Student: What is the target, and where does the binder sit?

Tutor: It is a bacterial DUF3467 domain-containing protein. The site spans several strands, adjoining loops and a helical stretch near the C-terminus. All structures and binding effects here are computed, not measured.

Student: The target sequence is: MTTRQNQQDESAAWDLYADQFMVTITPFGANLSFAVREAHPGGVGRAPQARHLGTIRVSQEHLKVMVAILLRQIKQYERQAGVSAPVSLEVLNQLGISPEDWEQLWK

The starting minibinder is: GGAGVRQYVVAVLGDDYFIIRAFISEDAESGFAFAFKVIEELKEQAEEEAEEAEETGDEAFKRKAEAFKEGIAALEKRVRELKEEVEEEENQ

Predicted starting complex, target first:
Amino acid sequence: MTTRQNQQDESAAWDLYADQFMVTITPFGANLSFAVREAHPGGVGRAPQARHLGTIRVSQEHLKVMVAILLRQIKQYERQAGVSAPVSLEVLNQLGISPEDWEQLWK
Amino acid sequence: GGAGVRQYVVAVLGDDYFIIRAFISEDAESGFAFAFKVIEELKEQAEEEAEEAEETGDEAFKRKAEAFKEGIAALEKRVRELKEEVEEEENQ
């Protein structure tokens, strides 16, 4: 009845929308967590809440490769399509990233 | 600000560990709700790692699991402080 190997690993295939992301680097690896905002999760007059979708655990080395792949794919798309996804100065300030460092990252 | 505010949280803990959190939210309240759910997940993982460390008896593993718990507590404190700061700004 509790054969976790066959039932749990085979039963979940994700096809999810997420609008919140959090990464945590831990002594044991890296956790990539995702959520989606719910408009009225607690009834009338309650504040919106994030619905936690899940967390993927990877090694720190794996995360480093993921970042490289993502960076390269986004740069290629923006060059080919002739567009750029803007990020506000307010966001950069909250991240503690100078506009100069940001530009160097995305060159 | 109000609607569309993006929240990023970075926490650094000790020379041996570096906990970085980053999230993007259009609404600060939902962003902090997400952060606290992630913190609860981290606490669950920390208990699992602490249990495994006790079973192995490996002193380095045990210290690593203890450092993880301490990091989570520091992270939670930082997140609560940021939440209060944002709420004060939104009420002005």

With that as our reference, what do E41L, L42A and F61M do?

Tutor: This mutant is predicted to bind worse, and its position is uncertain. In the reference's first helix, Glu41 hydrogen-bonds to target His52 and Thr55, and Leu42 rests on target Thr24. In the second, Phe61 meets target Phe28. Leucine cannot make those hydrogen bonds, and alanine has less reach.

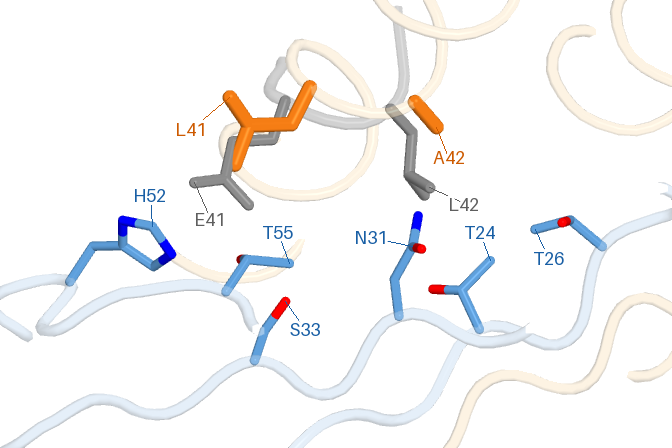
E41L and L42A near target Thr24, His52 and Thr55, with old side chains gray, new ones orange and target residues blue. Only one of the repeated predictions is pictured each time, with dashes for its possible hydrogen bonds; some don't hold up in repeat predictions, and the text doesn't count them.

Student: What about Y8H, A33Q, Q45F and F61P?

Tutor: The set is computed to be unfavorable, with no reliable placement. Binder Tyr8, on the first strand, lay against target Gln94 and Leu95, while Ala33 grazed target Gln49. Phenylalanine cannot replace binder Gln45's hydrogen bond to target Asn31, and proline may distort the second helix.

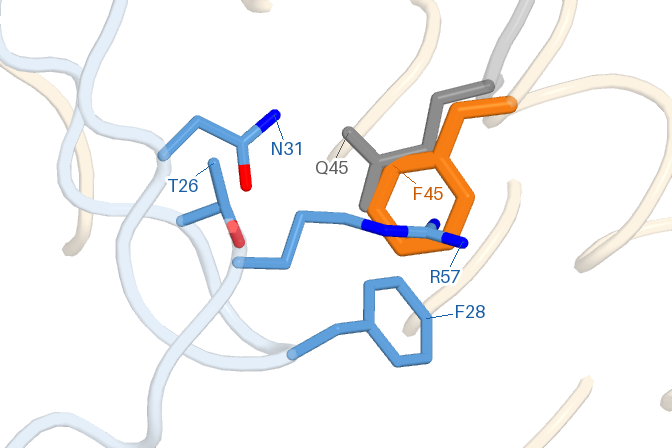
Q45F beside target Asn31 and Arg57.

Student: And E41Q with F61I?

Tutor: Predicted binding is about the same, so the reference stays. Binder Gln41 keeps the hydrogen bond to target Thr55 but loses His52, and binder Ile61 has no lasting contact. Neither the charge at 41 nor the ring at 61 seems essential.

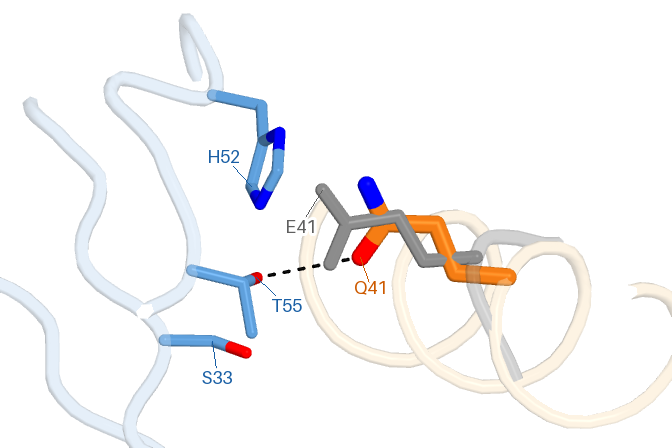
E41Q with target His52 and Thr55.

Student: How do Y17W, F34Y and Q45S fare?

Tutor: By the model, this mutant is far less likely to bind, and its pose is unresolved. Binder Tyr17 only brushed target Pro27, but binder Phe34, in the first helix, nestles among target Gln20, Phe21, Met22, Ser33, Phe34, Ala35 and His52. An added hydroxyl may crowd that pocket, and serine may fall short of target Asn31.

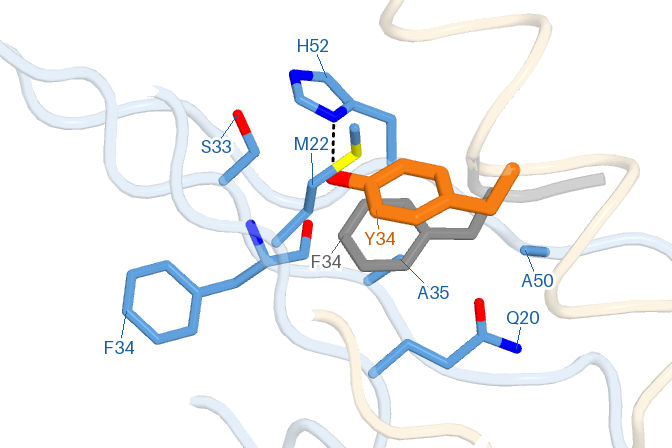
F34Y among target Gln20, Met22, Ala35 and His52.

Student: What happens with I20T, R21V and E29A?

Tutor: They are computed to be roughly neutral and are not kept. On the binder's second strand, Thr20 makes a backbone hydrogen bond with target Ile25, and Val21 touches target Thr24 as well as Met22. Binder Ala29 gives up packing against target Ala47, so gains and losses may cancel.

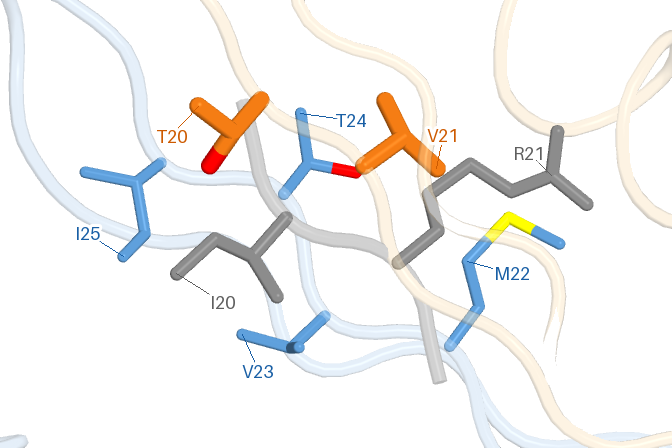
R21V and I20T along target Met22, Thr24 and Ile25.

Student: Suppose we make F18L, V38T, K64W and A65V?

Tutor: That is computed to be strongly unfavorable, leaving no trustworthy pose. Binder Phe18 and Ala65 were marginal contacts. Threonine adds polarity where binder Val38 met target Met22, and tryptophan replaces the lysine that hydrogen-bonded to target Pro27's backbone. Either could matter.

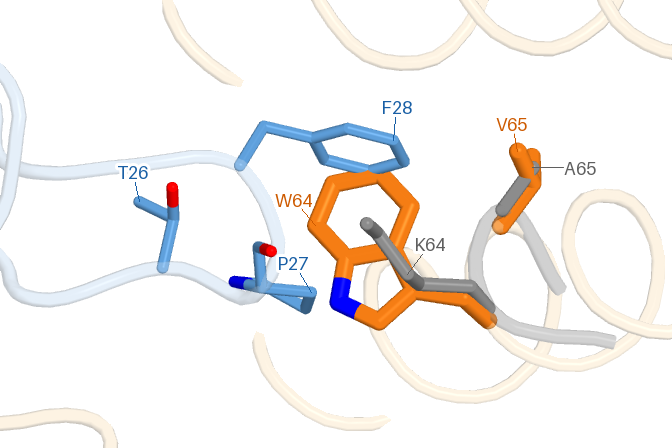
K64W and A65V, overlaid on the reference pose, near target Pro27 and Phe28.

Student: And A35R, K37P, E48P and A65M?

Tutor: Predicted binding is much worse, and the arrangement is uncertain. Two prolines enter the first helix, where binder Lys37 touched target His52 and Glu48 formed a salt bridge with target Arg57. They may break the helix, while arginine may not fit where binder Ala35 faced target Met22.

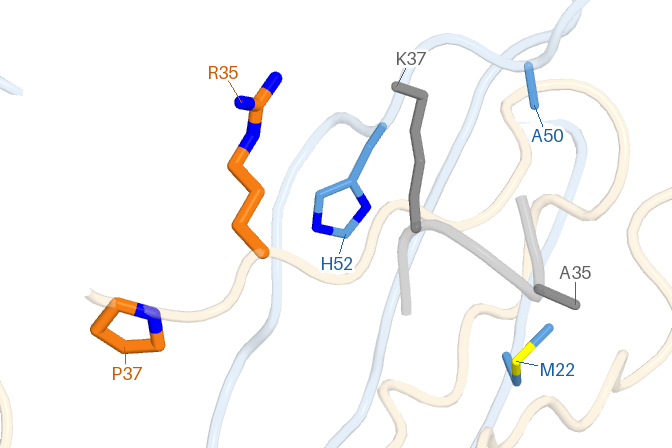
A35R and K37P, overlaid on the reference pose, near target Met22 and His52.

Student: What of Q7H, A22L, F34V and F68T?

Tutor: The model rates this mutant less likely to bind and cannot place it reliably. Binder Gln7 and Ala22 made little contact. Valine probably underfills the pocket around binder position 34, and threonine removes the ring that lay on target Thr26, Pro27 and Phe28.

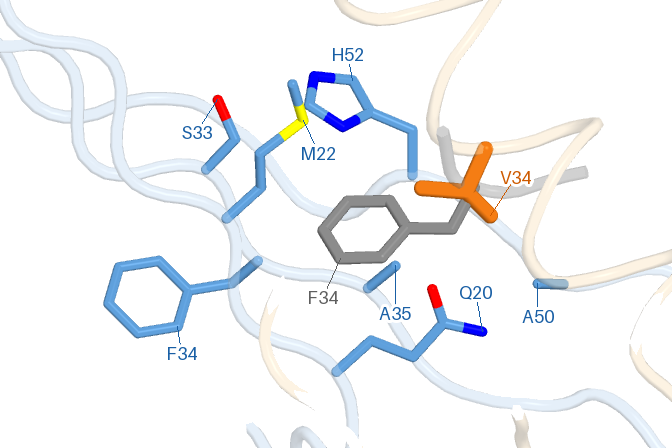
F34V facing target Gln20, Met22 and His52.

Student: How about R6E, F34I, E41D and E48K?

Tutor: These are computed to be unfavorable, with the pose in doubt. Isoleucine lacks the flat ring, and aspartate shortens the reach toward target Thr55. The charge reversals put lysine near target Arg57 and glutamate near the helix carrying target Glu90, where both might be repelled.

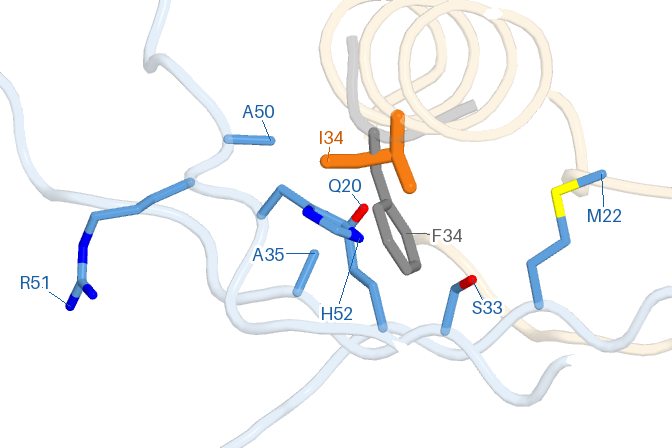
F34I with target Gln20, Met22 and His52.

Student: What do Q45I and F61Y give?

Tutor: The pair is predicted to bind worse, without a dependable pose. Isoleucine cannot hydrogen-bond to target Asn31 as binder Gln45 did, and tyrosine adds a hydroxyl near target Phe28. Their effects cannot be separated.

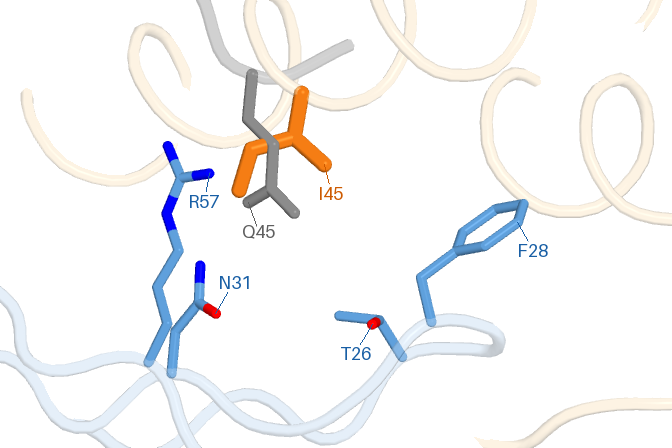
Q45I near target Phe28, Asn31 and Arg57.

Student: And Y17G, Q45D and F68W?

Tutor: Binding is less likely, by the model, and the placement is unclear. Glycine may loosen the binder's loop, aspartate may not reach target Asn31, and tryptophan may be too bulky against the target's Thr26 to Phe28 loop.

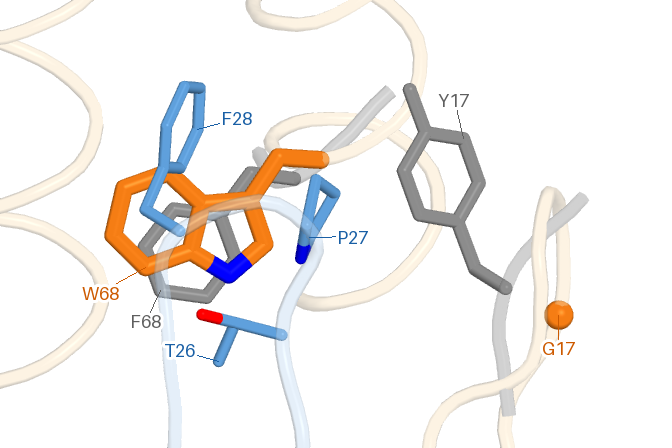
F68W and Y17G around target Thr26, Pro27 and Phe28.

Student: What about R6K, Q7A, E26Q and A33Q?

Tutor: This mutant is predicted to bind better and becomes the reference. Binder Gln7 had no lasting contact, whereas Ala7 touches target Leu95 and makes a backbone hydrogen bond to target Gln94. Perhaps the smaller residue lets the strand settle closer. Binder Gln33 now rests on target Gln49 and Val5 on target Val91, while Lys6 and Gln26 add little contact. Binder Glu41 loses its bond to target His52 but packs against Thr55.

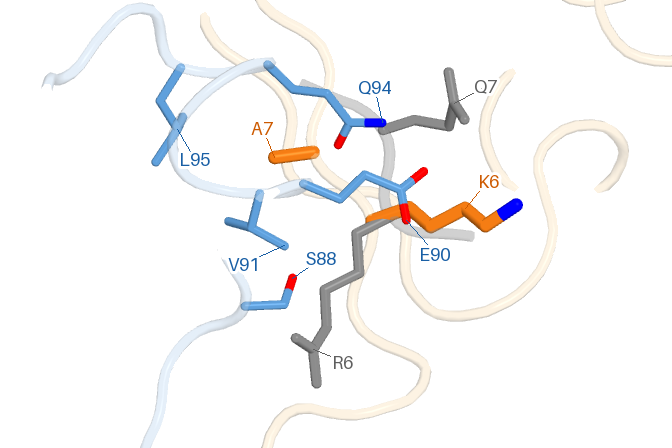
R6K and Q7A beside target Glu90, Gln94 and Leu95.

Student: From there, what do D27F, F34M and A35R do?

Tutor: They are computed to be very unfavorable, and no pose is convincing. Binder Asp27, in a loop, lay against target Arg37 and Pro48, so phenylalanine removes a complementary charge. Flexible methionine may fill the pocket less well than a ring, and arginine again brings bulk beside target Met22.

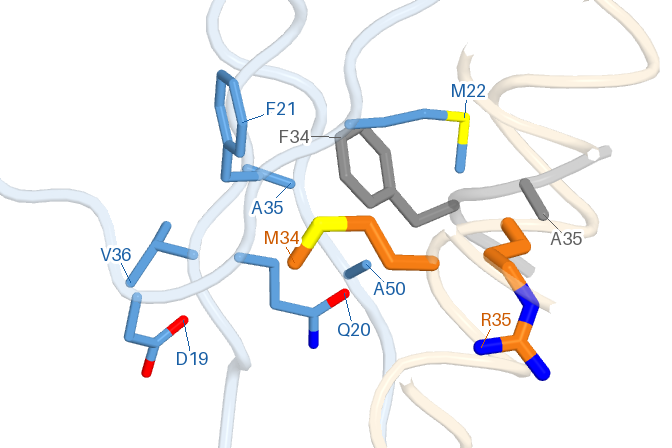
F34M and A35R, overlaid on the reference pose, near target Gln20, Phe21 and Met22.

Student: And F23Y, E41D and L42A?

Tutor: The prediction is much worse binding. Binder Asp41 loses the hydrogen bond to target Thr55, and Ala42 loses target Thr24, suggesting that both are too short. Binder Tyr23 gives up a faint contact with target Phe21, though Lys37 gains one with target His52.

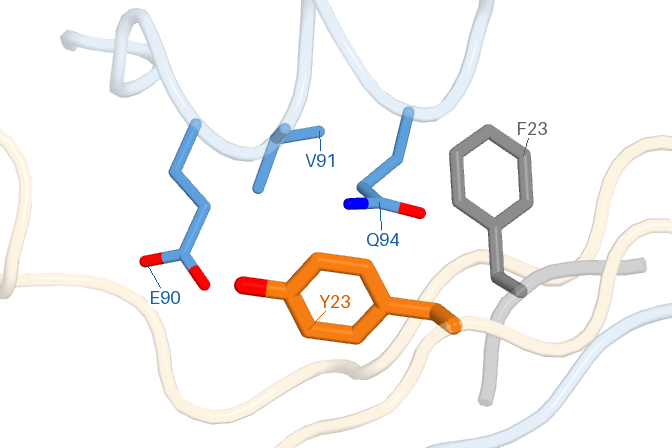
F23Y, with the reference binder overlaid on the mutant's pose, near target Glu90, Val91 and Gln94.

Student: How do R21A, S30T and K37Q turn out?

Tutor: The model finds this mutant more likely to bind, so it is the new reference. Binder Ala21 sits on target Thr24, where arginine only skimmed the strand. Thr30 keeps serine's hydrogen bond to target Gln20 and trades packing on target Ala50 for Arg37. Gln37 hydrogen-bonds to target Ala50's backbone, where lysine had no stable partner. Shedding two positive charges near an arginine-bearing surface may also help.

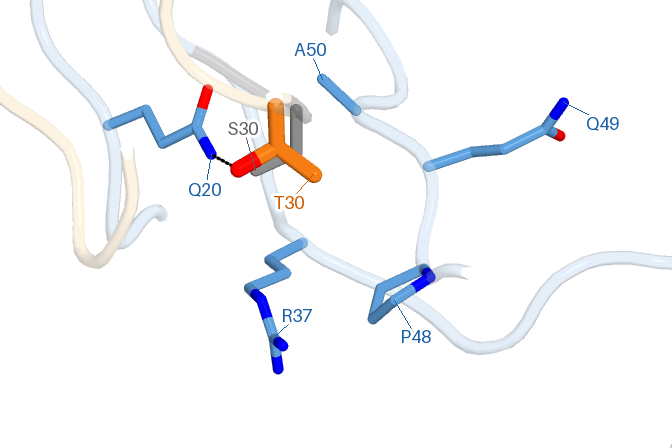
S30T among target Gln20, Arg37, Pro48 and Gln49.

Student: What follows from V9P, Q33A and Q45E?

Tutor: This mutant is predicted to bind far worse. Binder Ala33 loses glutamine's hydrogen bond to target Ala50's backbone. Binder Pro9 still touches target Leu95 and adds Gln94, but may distort the first strand, as Lys6 loses a salt bridge with target Glu90. Binder Glu45 retains its contacts with target Asn31 and Arg57.

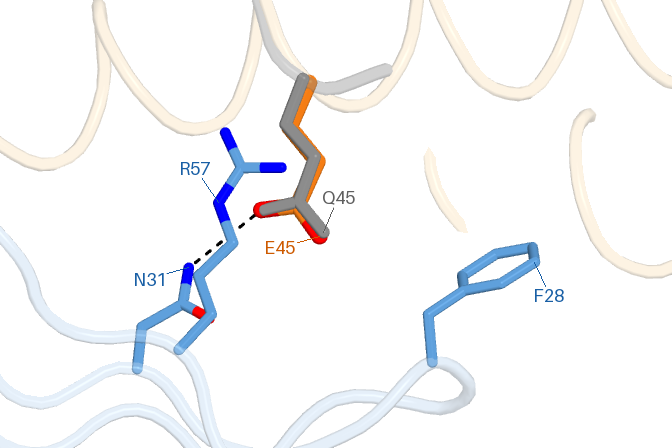
Q45E with target Asn31 and Arg57.

Student: What about A7E and E49Q?

Tutor: Together they are computed to be highly unfavorable. Binder Gln49 still meets target Phe28, and Glu7 still touches target Leu95, but the backbone bond to target Gln94 disappears. Binder Val5, Lys6 and Val9 also lose their hold on target Val91, Glu90 and Leu95, suggesting that the longer, acidic side chain displaces the strand.

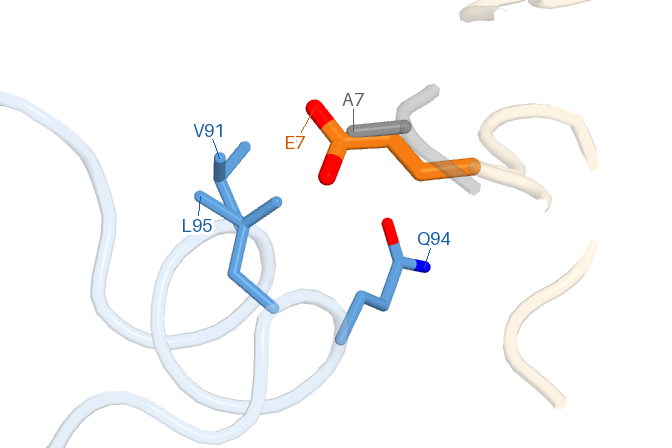
A7E against target Val91, Gln94 and Leu95.

Student: And V5L with F18P?

Tutor: Predicted binding is better, and both changes are kept. These loop residues do not explain it directly: binder Leu5 touches target Val91 less than valine did, and Pro18, like phenylalanine, only skirts target Ile25 to Pro27. Binder Tyr17 and Phe68 gain packing on target Pro27, perhaps because proline stiffens the binder's loop.

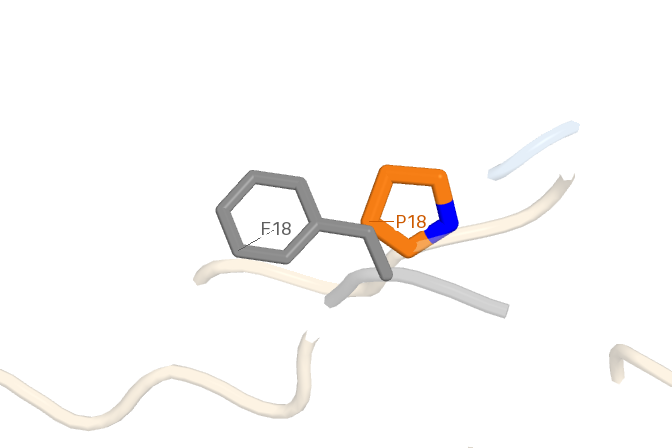
F18P, with no target residue close enough to be drawn.

Student: Which design is best overall?

Tutor: That one, carrying V5L, R6K, Q7A, F18P, R21A, E26Q, S30T, A33Q and K37Q. It is predicted to bind far better than the start, with a confidently modelled interface.

Its sequence is: GGAGLKAYVVAVLGDDYPIIAAFISQDAETGFQFAFQVIEELKEQAEEEAEEAEETGDEAFKRKAEAFKEGIAALEKRVRELKEEVEEEENQ

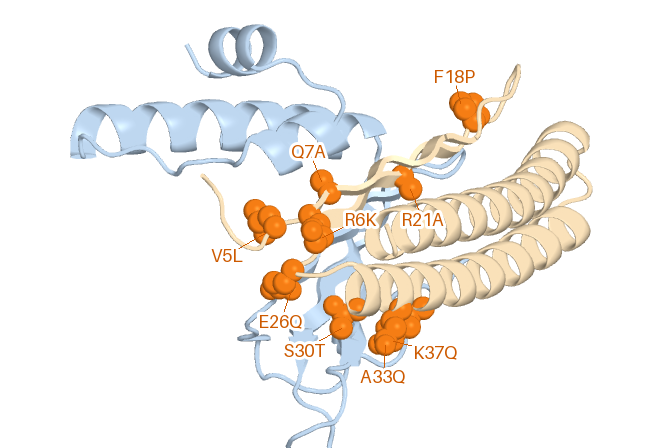
The final complex, with the target pale blue, the binder pale orange and side chains that differ from the start as orange spheres.

Student: So what does this target want?

Tutor: The predictions favor a binder strand whose backbone, at positions 20, 22 and 24, pairs with target Ile25, Val23 and Phe21. Beside it, binder Phe34 fills the pocket, while Ala35, Val38 and Leu42 offer nonpolar surface to target Met22 and Thr24. Binder Lys64 and Phe68 hold the loop around target Pro27.

Around that core, they favor polar side chains with suitable reach: binder Thr30 to target Gln20, Gln33 and Gln37 to target Ala50's backbone, Glu41 or glutamine to target Thr55, and Gln45 to target Asn31. Binder Asp27, Glu48 and Lys6 complement target Arg37, Arg57 and Glu90, and small residues suit binder positions 7 and 21.

They disfavor replacing binder Phe34, shortening 41 and 42, arginine at 35, glutamate at 7, and proline within the helices or first strand. Every change came with others, so these single-position preferences remain inferences.